# Refining a helical minibinder against a Streptomyces SRPBCC protein

The target was an SRPBCC family protein from Streptomyces, and the sequence used may be just one domain of it.

Target sequence: MIIHVSGPCGADTVWQRYTFLDAWASWAPHITRVHAPRRTLVTGLSGTVESVAHVKIPFLVHMVDNEQLTWTWQVRVGPIRVTLHHDVRPHAGGSRAGLTMQGPTLVLAAYAPLARRALRRLVRF

Its site combined a helix, neighbouring strands and loops into a largely nonpolar surface, with arginines at one end. The binder had 76 residues.

Starting binder: SAFDALLNELKSGKGEELQEFIYKQLEVSKEAAEEDGEEETFRRNARAFVRRFEESAEGSSEEFRRFVERLKKIVQ

This is the structural model for those sequences.
Amino acid sequence: MIIHVSGPCGADTVWQRYTFLDAWASWAPHITRVHAPRRTLVTGLSGTVESVAHVKIPFLVHMVDNEQLTWTWQVRVGPIRVTLHHDVRPHAGGSRAGLTMQGPTLVLAAYAPLARRALRRLVRF
Amino acid sequence: SAFDALLNELKSGKGEELQEFIYKQLEVSKEAAEEDGEEETFRRNARAFVRRFEESAEGSSEEFRRFVERLKKIVQ
């Protein structure tokens, strides 16, 4: 499943919103806290995202490419694994953020409105 | 399948936290879809998602059946 959104915020600012874990709650309203040994997004980083109902969702960062502005991580919800690939690029005086998700189709379809909402917030001022 | 494994975990005696997570996640997804004017698309997709739970509810615990009824109310 692929989602794209565009907005006025520049690609470097959007990338900072991805790479500073303490910023995640500001654009992803379904995330309340991120528990990790580092506060900057790096390849191999593992931790938990505290989400709705205070459930801690384990994650592992597979890859971060600061030159191409792409990163990939996997989250686990019970026995469900979802792989998320993010990309950011300059677009029309702002940026375009892409999200490619791999996982059970029904789970992704139910999550998609929330993912799209988060991406819209990510690329706005 | 990963979805069948999800159903088994939700029916287990330790499934309550995961049930509440799924309920809340679906609830906030509905709110996001309403903001976007995508309510009909959400309802279609979410009903398909909940139907898998409903098909598994026969012979399940009262607690699991109540959980499924909560999900059905969100997608109505």

All structures and binding effects described here came from model predictions, and experiments might show something different. Each mutant was compared with the reference, the best design up to that point. Residues belong to the binder unless identified as the target's.

## 1. Ala32Lys and Ala48Glu

Ala32, in helix 2, lay against the target's Pro113 and Arg117, while Ala48, in helix 3, grazed target Leu106. Giving both positions charged side chains produced a mutant that scored far below the reference.

No reliable binding pose emerged. A long, positive lysine may have fitted poorly beside the arginine, though the glutamate could also have contributed.

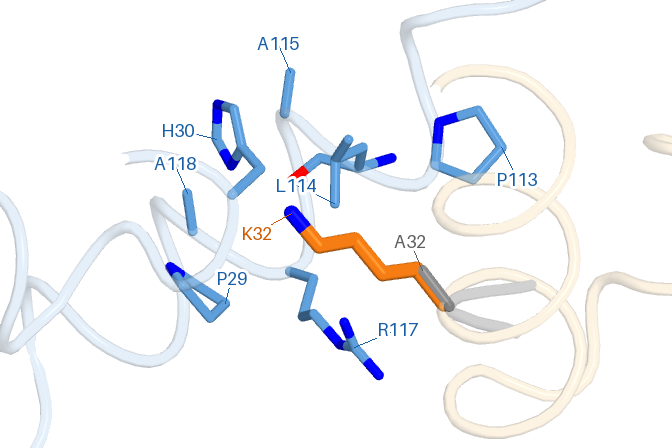
Ala32Lys near target Pro113 and Arg117, with the mutant overlaid on the earlier pose, the old side chain gray, the new one orange and target residues blue. These views use one predicted model apiece and draw its polar contacts as dashes; a bond that most other predictions lack is treated as absent in the text.

## 2. Ala2Ile, Glu9Leu and Ala32Leu

In helix 1, Ala2 brushed the target's Pro79, Ile80 and Pro104, and Glu9 skimmed target Gly78 and Pro79. Ala32 rested on target Pro113 and Arg117. This more hydrophobic mutant was predicted to bind far worse.

It too could not be placed with confidence. Both mutants so far had enlarged residue 32, suggesting limited room there regardless of charge.

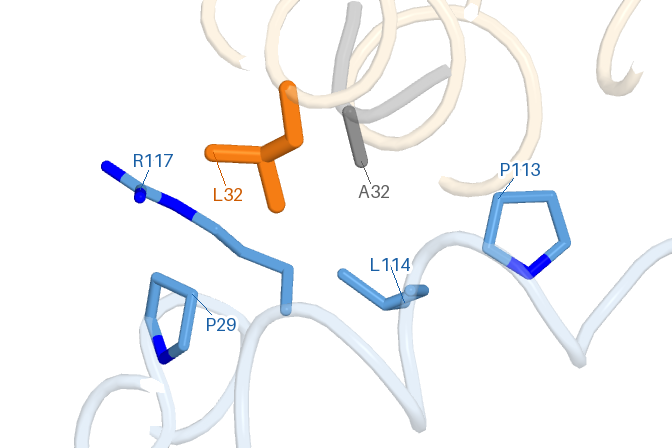
Ala32Leu beside target Pro113, Leu114 and Arg117.

## 3. Ala46Met and Ala48Leu

Both alanines sat in helix 3, where Ala46 had no consistent target contact and Ala48 just reached target Leu106. The mutant scored above the reference and replaced it.

Met46 now lay across the target's Ala109 and Ala110, while Leu48 remained marginal. Elsewhere, Phe42 met target Pro113, Lys24 moved from target Val52 to Ala53, and Phe3 and Phe49 lost target Val107. Small alanines leave room for a flexible, nonpolar partner, so the methionine plausibly helped, although it was not tested alone.

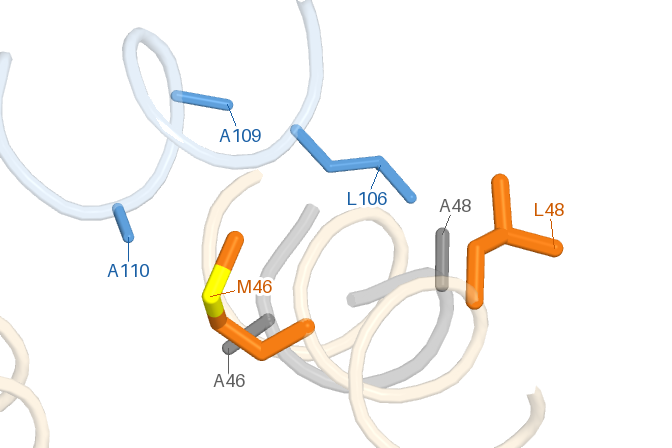
Ala46Met and Ala48Leu near target Leu106, Ala109 and Ala110.

## 4. Phe3Met and Phe21Val

Phe3 made glancing contact with target Ile80. Phe21, in helix 2, covered the target's strand residues Val55, Ile57 and Val77. Predicted binding was far worse with both rings replaced.

Met3 had no lasting contact, and Val21 kept only target Val55, although Leu18 picked up target Gly78. Valine was probably too short to span this hydrophobic patch.

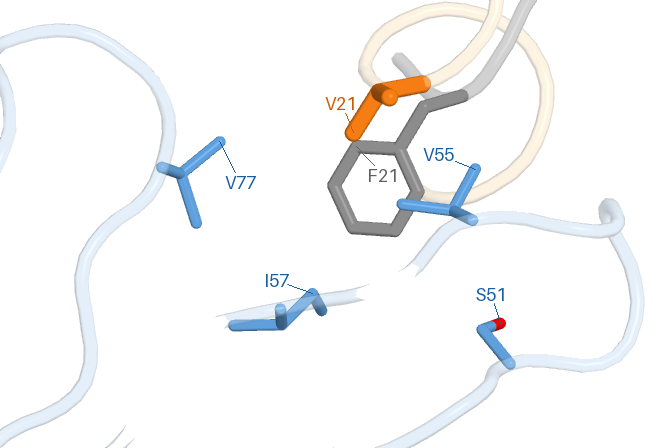
Phe21Val facing target Val55, Ile57 and Val77.

## 5. Leu6Tyr, Glu9Met and Phe21Met

Leu6 sat on the target's Pro79 and Ile80, Glu9 lightly touched target Gly78 and Pro79, and Phe21 spanned the strand patch. Together, the substitutions scored far below the reference.

Tyr6 kept the leucine's partners, and Met9 settled more closely onto the loop. Met21 reached target Ser51, Val55 and Ile57 but missed Val77. Incomplete cover of the patch may have mattered, but so might the polar tyrosine hydroxyl.

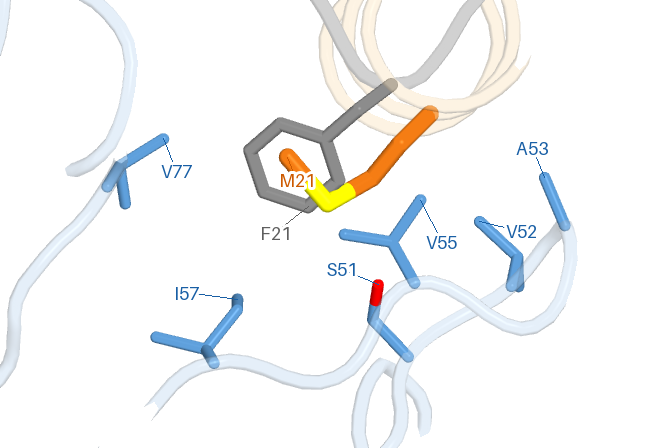
Phe21Met among target Ser51, Val55, Ile57 and Val77.

## 6. Glu17Asp, Phe21Leu and Phe49Tyr

Glu17 leaned on target Val55 next to Phe21 on the strand patch, and Phe49, in helix 3, rested on target Leu106. Although each substitution was conservative, the mutant was predicted to bind far worse.

Asp17 hardly reached the valine, Leu21 lost target Val77, and Tyr49 stayed on target Leu106. Leu6 also left target Pro79, and Asn45 left target Ala109. Shorter side chains apparently covered the strands less well, though the cost could not be divided among the changes.

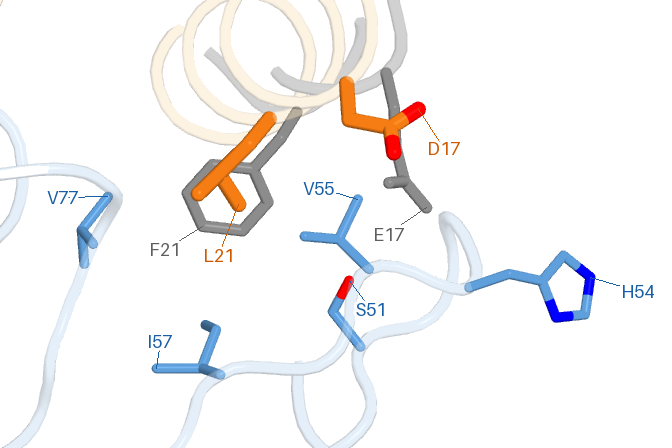
Phe21Leu and Glu17Asp near target Val55, Ile57 and Val77.

## 7. Ser29Met and Glu35Trp

In helix 2, Ser29 hydrogen-bonded to the backbone of target Ala110, and Glu35 formed a salt bridge with target Arg117. The mutant fell far below the reference in score.

Its pose was too uncertain to interpret. Methionine has no hydroxyl and tryptophan no negative charge, so the loss of either interaction, or the added bulk, could have been responsible.

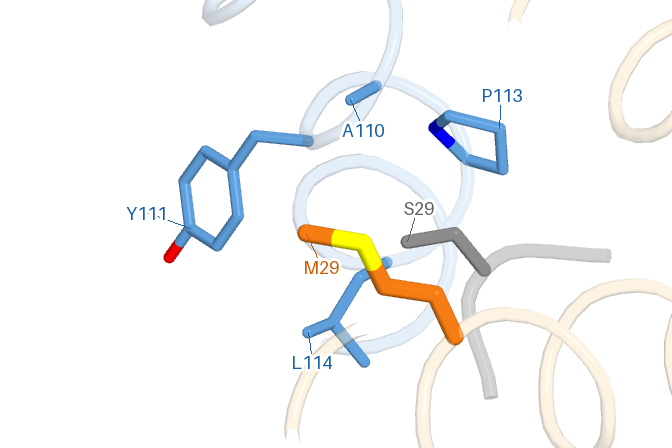
Ser29Met beside target Ala110, Pro113 and Leu114.

## 8. Leu6Phe and Ser29Leu

Leu6 contacted the target's Pro79 and Ile80, while Ser29 made its hydrogen bond to target Ala110. Enlarging both gave far worse predicted binding.

Again there was no dependable pose. The change shared with mutant 7 was a bulky, nonpolar residue 29, hinting that a small hydrogen-bonding side chain suited this close approach to the target helix.

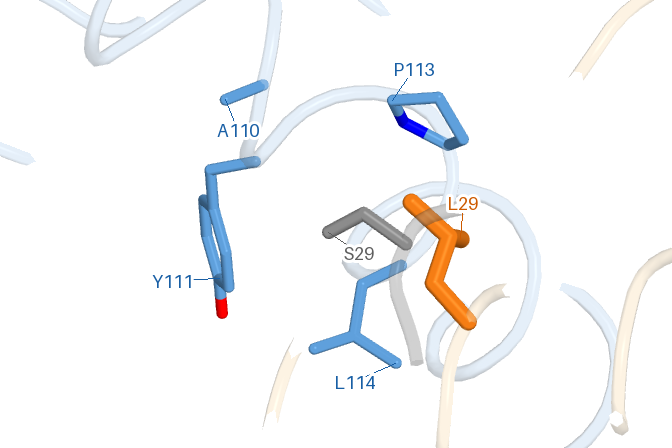
Ser29Leu next to target Ala110, Tyr111 and Pro113.

## 9. Ala5Arg and Glu31Arg

Ala5 lay on target Pro79, and Glu31 made faint contact with target Arg117. The double arginine mutant scored below the reference.

Arg5 still met the proline, but Arg31 had no regular partner. Reversing a charge near the target's arginine probably exchanged attraction for repulsion.

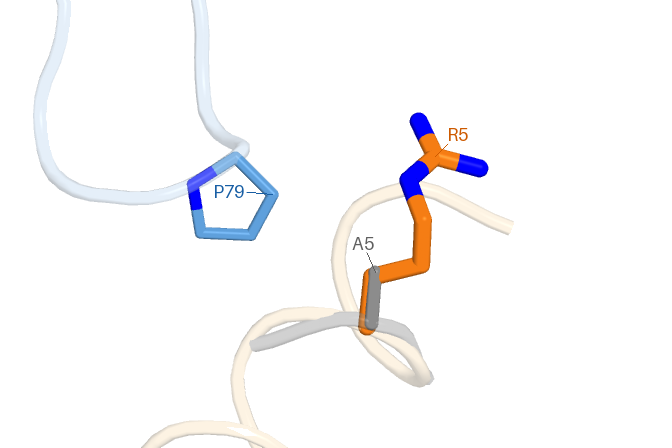
Ala5Arg against target Pro79.

## 10. Phe21Met and Phe49Thr

Phe21 bridged the target's Val55, Ile57 and Val77, and Phe49 lay on target Leu106. This mutant scored about level with the reference and was not kept.

The binder shifted position. Met21 merely grazed target Val77, while Thr49 met target Thr105 and Leu106. Ala5 and Leu6 left target Pro79, with Ala2 and Leu6 reaching target Pro104. The new pose may have compensated for the reduced strand contact, so Phe21 was not indispensable in every arrangement.

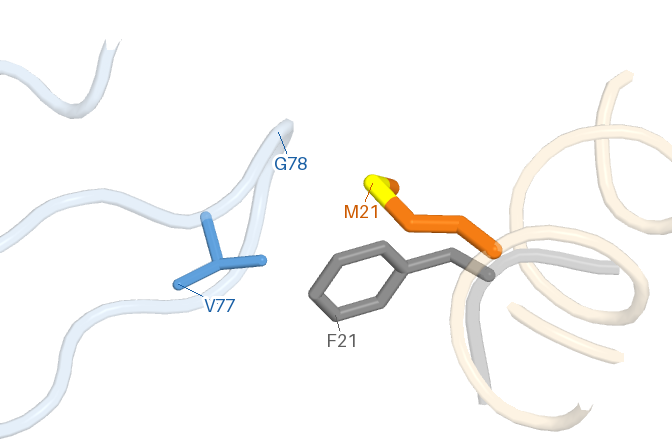
Phe21Met near target Val77 and Gly78, with the previous binder overlaid on the new pose.

## 11. Glu31Asp and Ala32Gly

Glu31 was just within reach of target Arg117, and Ala32 nestled against that arginine and target Pro113. With both shortened, the mutant was predicted to bind far worse.

Asp31 remained peripheral, and Gly32 only skimmed the target. Asp36 gained a salt bridge with target Arg116, but Phe42 lost target Pro113 and Met46 lost target Ala109. Glycine removes a methyl group and tends to destabilize helices, so alanine may have offered the best balance of size and rigidity.

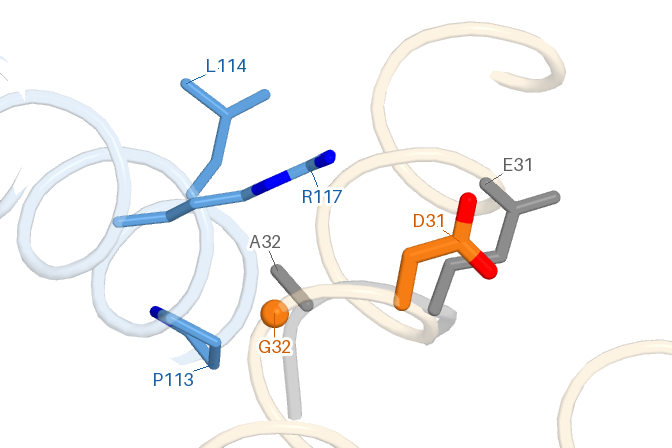
Ala32Gly and Glu31Asp near target Pro113 and Arg117.

## 12. Ala2Gln, Lys24Gln and Val28Leu

Ala2 brushed the target's Pro79 and Ile80. In helix 2, Lys24 contacted target Ala53 and Val28 contacted target Leu114. Predicted binding was better, and this mutant became the reference.

Gln2 lay against target Ile80 and Pro104 and hydrogen-bonded to the backbone of target Arg81. Gln24 kept the lysine's partner, while Leu28 added target His30. Phe3 regained target Val107, and Phe49 regained target Ala110. Longer side chains at 2 and 28 seemed to extend the interface, though no single substitution could be credited.

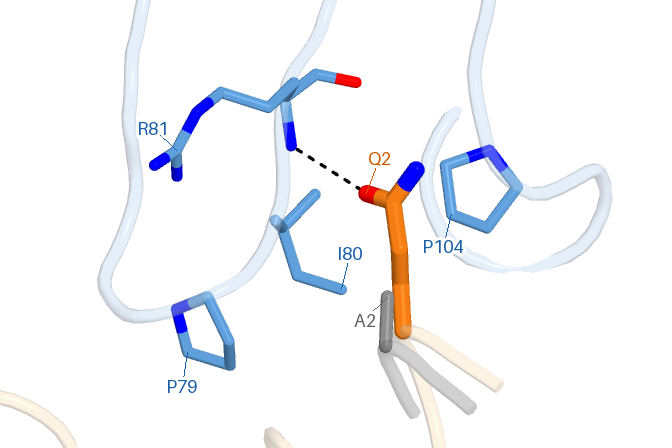
Ala2Gln among target Ile80, Arg81 and Pro104.

## 13. Leu6Phe and Gln76Ser

Leu6 rested on the target's Pro79 and Ile80, whereas Gln76, at the chain's end, had no persistent target contact. The score was essentially unchanged, and the reference stayed.

Phe6 kept the same partners, and Ser76 remained uninvolved. This tolerance of phenylalanine made Ser29Leu the likelier cause of the drop in mutant 8.

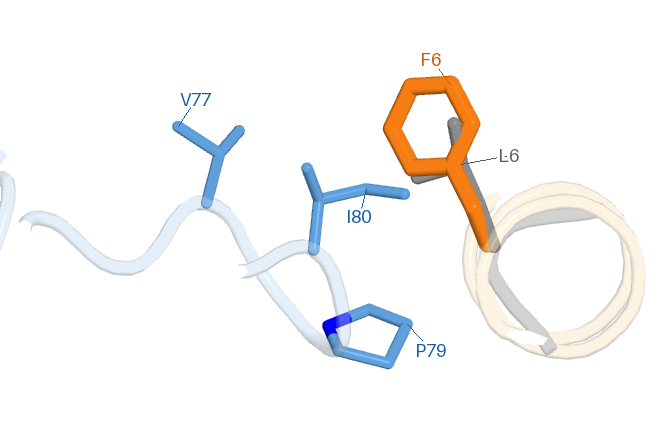
Leu6Phe beside target Pro79 and Ile80.

## 14. Asn45Leu and Arg52Asn

In helix 3, Asn45 touched target Ala109 and Arg52 lay on target Leu106. The mutant was predicted to bind about as well as the reference, which was retained.

Both new side chains only brushed target Leu106. Phe42 regained target Pro113, while Phe3, Leu28 and Phe49 each lost a partner. The original contacts at 45 and 52 apparently contributed little, or their loss was offset.

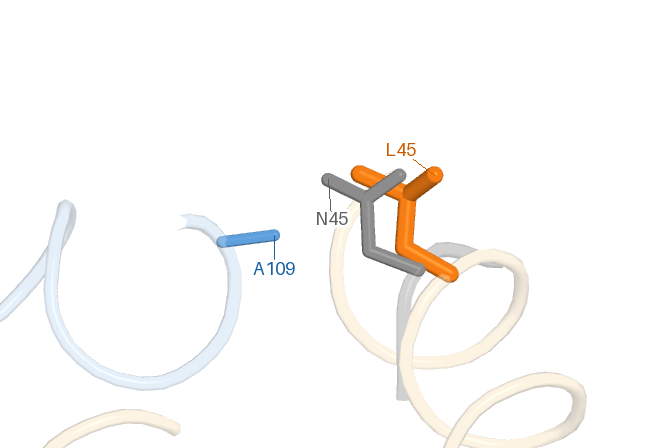
Asn45Leu near target Ala109.

## 15. Glu17Pro and Phe49Leu

Glu17 contacted target Val55, and Phe49 covered target Leu106 and Ala110. These substitutions scored neither clearly above nor below the reference and were set aside.

Pro17 scarcely reached the valine, and Leu49 kept only target Leu106. As with the threonine in mutant 10, a smaller side chain seemed sufficient at 49.

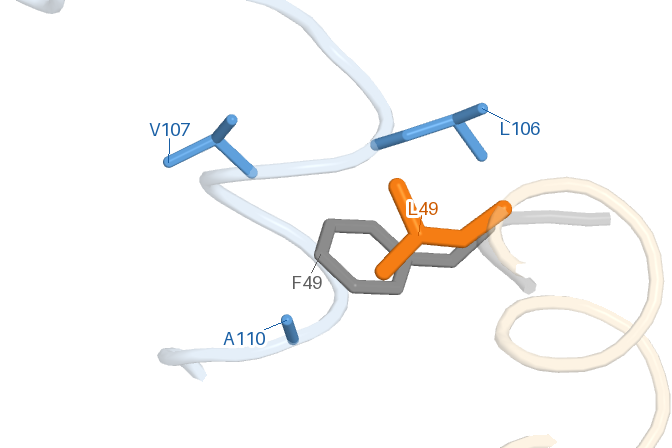
Phe49Leu near target Leu106, Val107 and Ala110.

## 16. Leu26Val and Phe49Tyr

Leu26, in helix 2, shared target Ala110 with Phe49, which also met target Leu106. The mutant was predicted to bind worse.

Val26 no longer held any target contact, while Tyr49 kept the phenylalanine's partners. Phe3 lost target Val107 and Leu28 lost target His30. Shortening residue 26 may have left a gap, or the hydroxyl, also present in mutant 6, may have suited this nonpolar surface poorly.

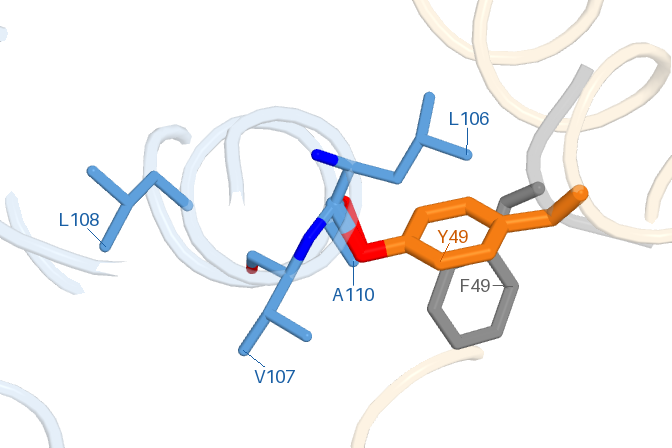
Phe49Tyr beside target Leu106, Val107 and Ala110.

## 17. Glu9Leu and Leu10Ala

In helix 1, Glu9 skimmed the target's Gly78 and Pro79, and Leu10 had no stable target contact. This pair scored above the reference and was carried forward.

Leu9 still only grazed the loop and Ala10 stayed out of contact, so the contacts did not explain the gain. Removing a charge beside a nonpolar loop was one possibility. Glu9Leu had also appeared in mutant 2, where its companions may have masked any benefit.

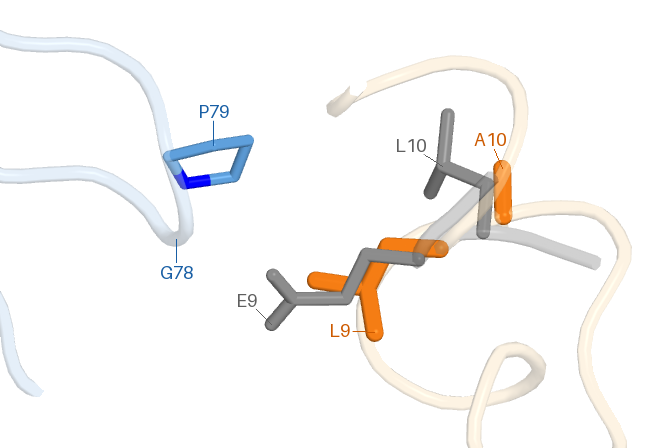
Glu9Leu and Leu10Ala near target Gly78 and Pro79.

## 18. Ala33Gln, Glu35Ala and Arg52Asn

Ala33 sat on target Pro113, Glu35 paired with target Arg117, and Arg52 now only brushed target Leu106. The resulting score was below that of the reference.

Gln33 and Asn52 kept their predecessors' contacts, but Ala35 lost touch with the target. Since Arg52Asn had been tolerated in mutant 14, the missing salt bridge was a likely cause, possibly along with crowding at 33.

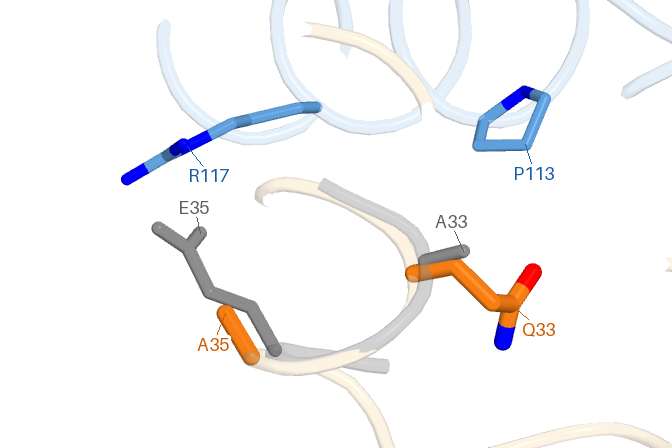
Ala33Gln and Glu35Ala near target Pro113 and Arg117.

## 19. Ala5Val, Gln25Glu and Glu31Lys

Ala5 rested on target Pro79, and Gln25 lightly touched the target's Ser51, Val52, Tyr111 and Leu114. In this reference, Glu31 formed a salt bridge with target Arg117. Predicted binding was worse for the mutant.

Val5 kept the proline, Glu25 stayed loosely engaged, and Lys31 lost the arginine. Gln24 also lost a hydrogen bond to the backbone of target Ala53. Charge reversal at 31 offered a plausible explanation, as in mutant 9, although both mutants also enlarged residue 5.

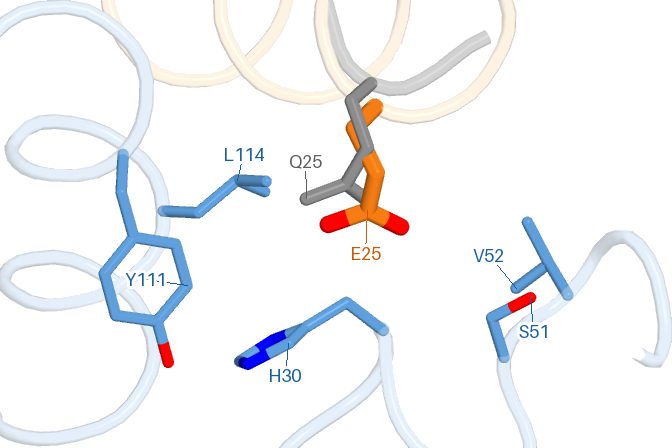
Gln25Glu among target His30, Ser51, Val52, Tyr111 and Leu114.

## The best design

Mutant 17 was the best overall, with a confidently modelled interface and far better predicted binding than the starting binder. It carried Ala2Gln, Glu9Leu, Leu10Ala, Lys24Gln, Val28Leu, Ala46Met and Ala48Leu.

Final binder: SQFDALLNLAKSGKGEELQEFIYQQLELSKEAAEEDGEEETFRRNMRLFVRRFEESAEGSSEEFRRFVERLKKIVQ

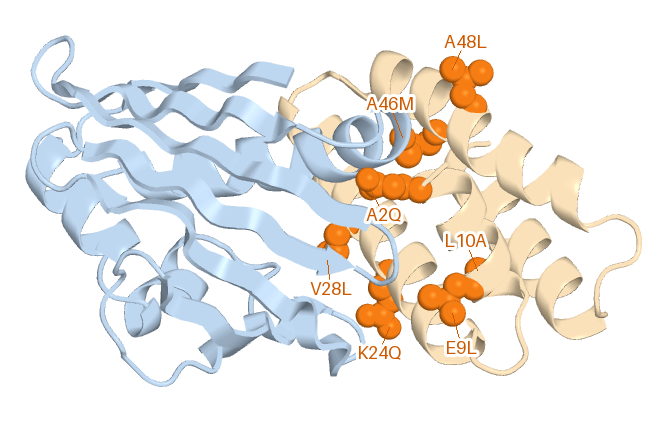
The whole final complex, with the target pale blue, the binder pale orange and side chains that differ from the start as orange spheres.

## What the predictions favored for this target

The predictions favored broad nonpolar cover: Phe21 across the target's Val55, Ile57 and Val77, Leu28 on target Leu114, Met46 on target Ala109 and Ala110, and leucine or phenylalanine at 6 on target Pro79 and Ile80. Smaller residues at 21 accompanied large losses except when the pose shifted. Position 49, over target Leu106, tolerated leucine or threonine, whereas both tyrosine mutants scored lower.

Close to the target helix, the predictions preferred small side chains, with Ser29 hydrogen-bonding to the backbone of target Ala110, and Ala32 and Ala33 against target Pro113. Glutamines at 2 and 24 supplied hydrogen bonds to the backbone of target Arg81 and Ala53. Acidic residues complemented the arginines, with Glu31 and Glu35 facing target Arg117 and Asp36 facing target Arg120.

Because substitutions always came in groups, these individual preferences remained inferences. On that basis, the predictions favored avoiding bulk at 29 and 32, glycine at 32, positive charge at 31 and loss of the acid at 35.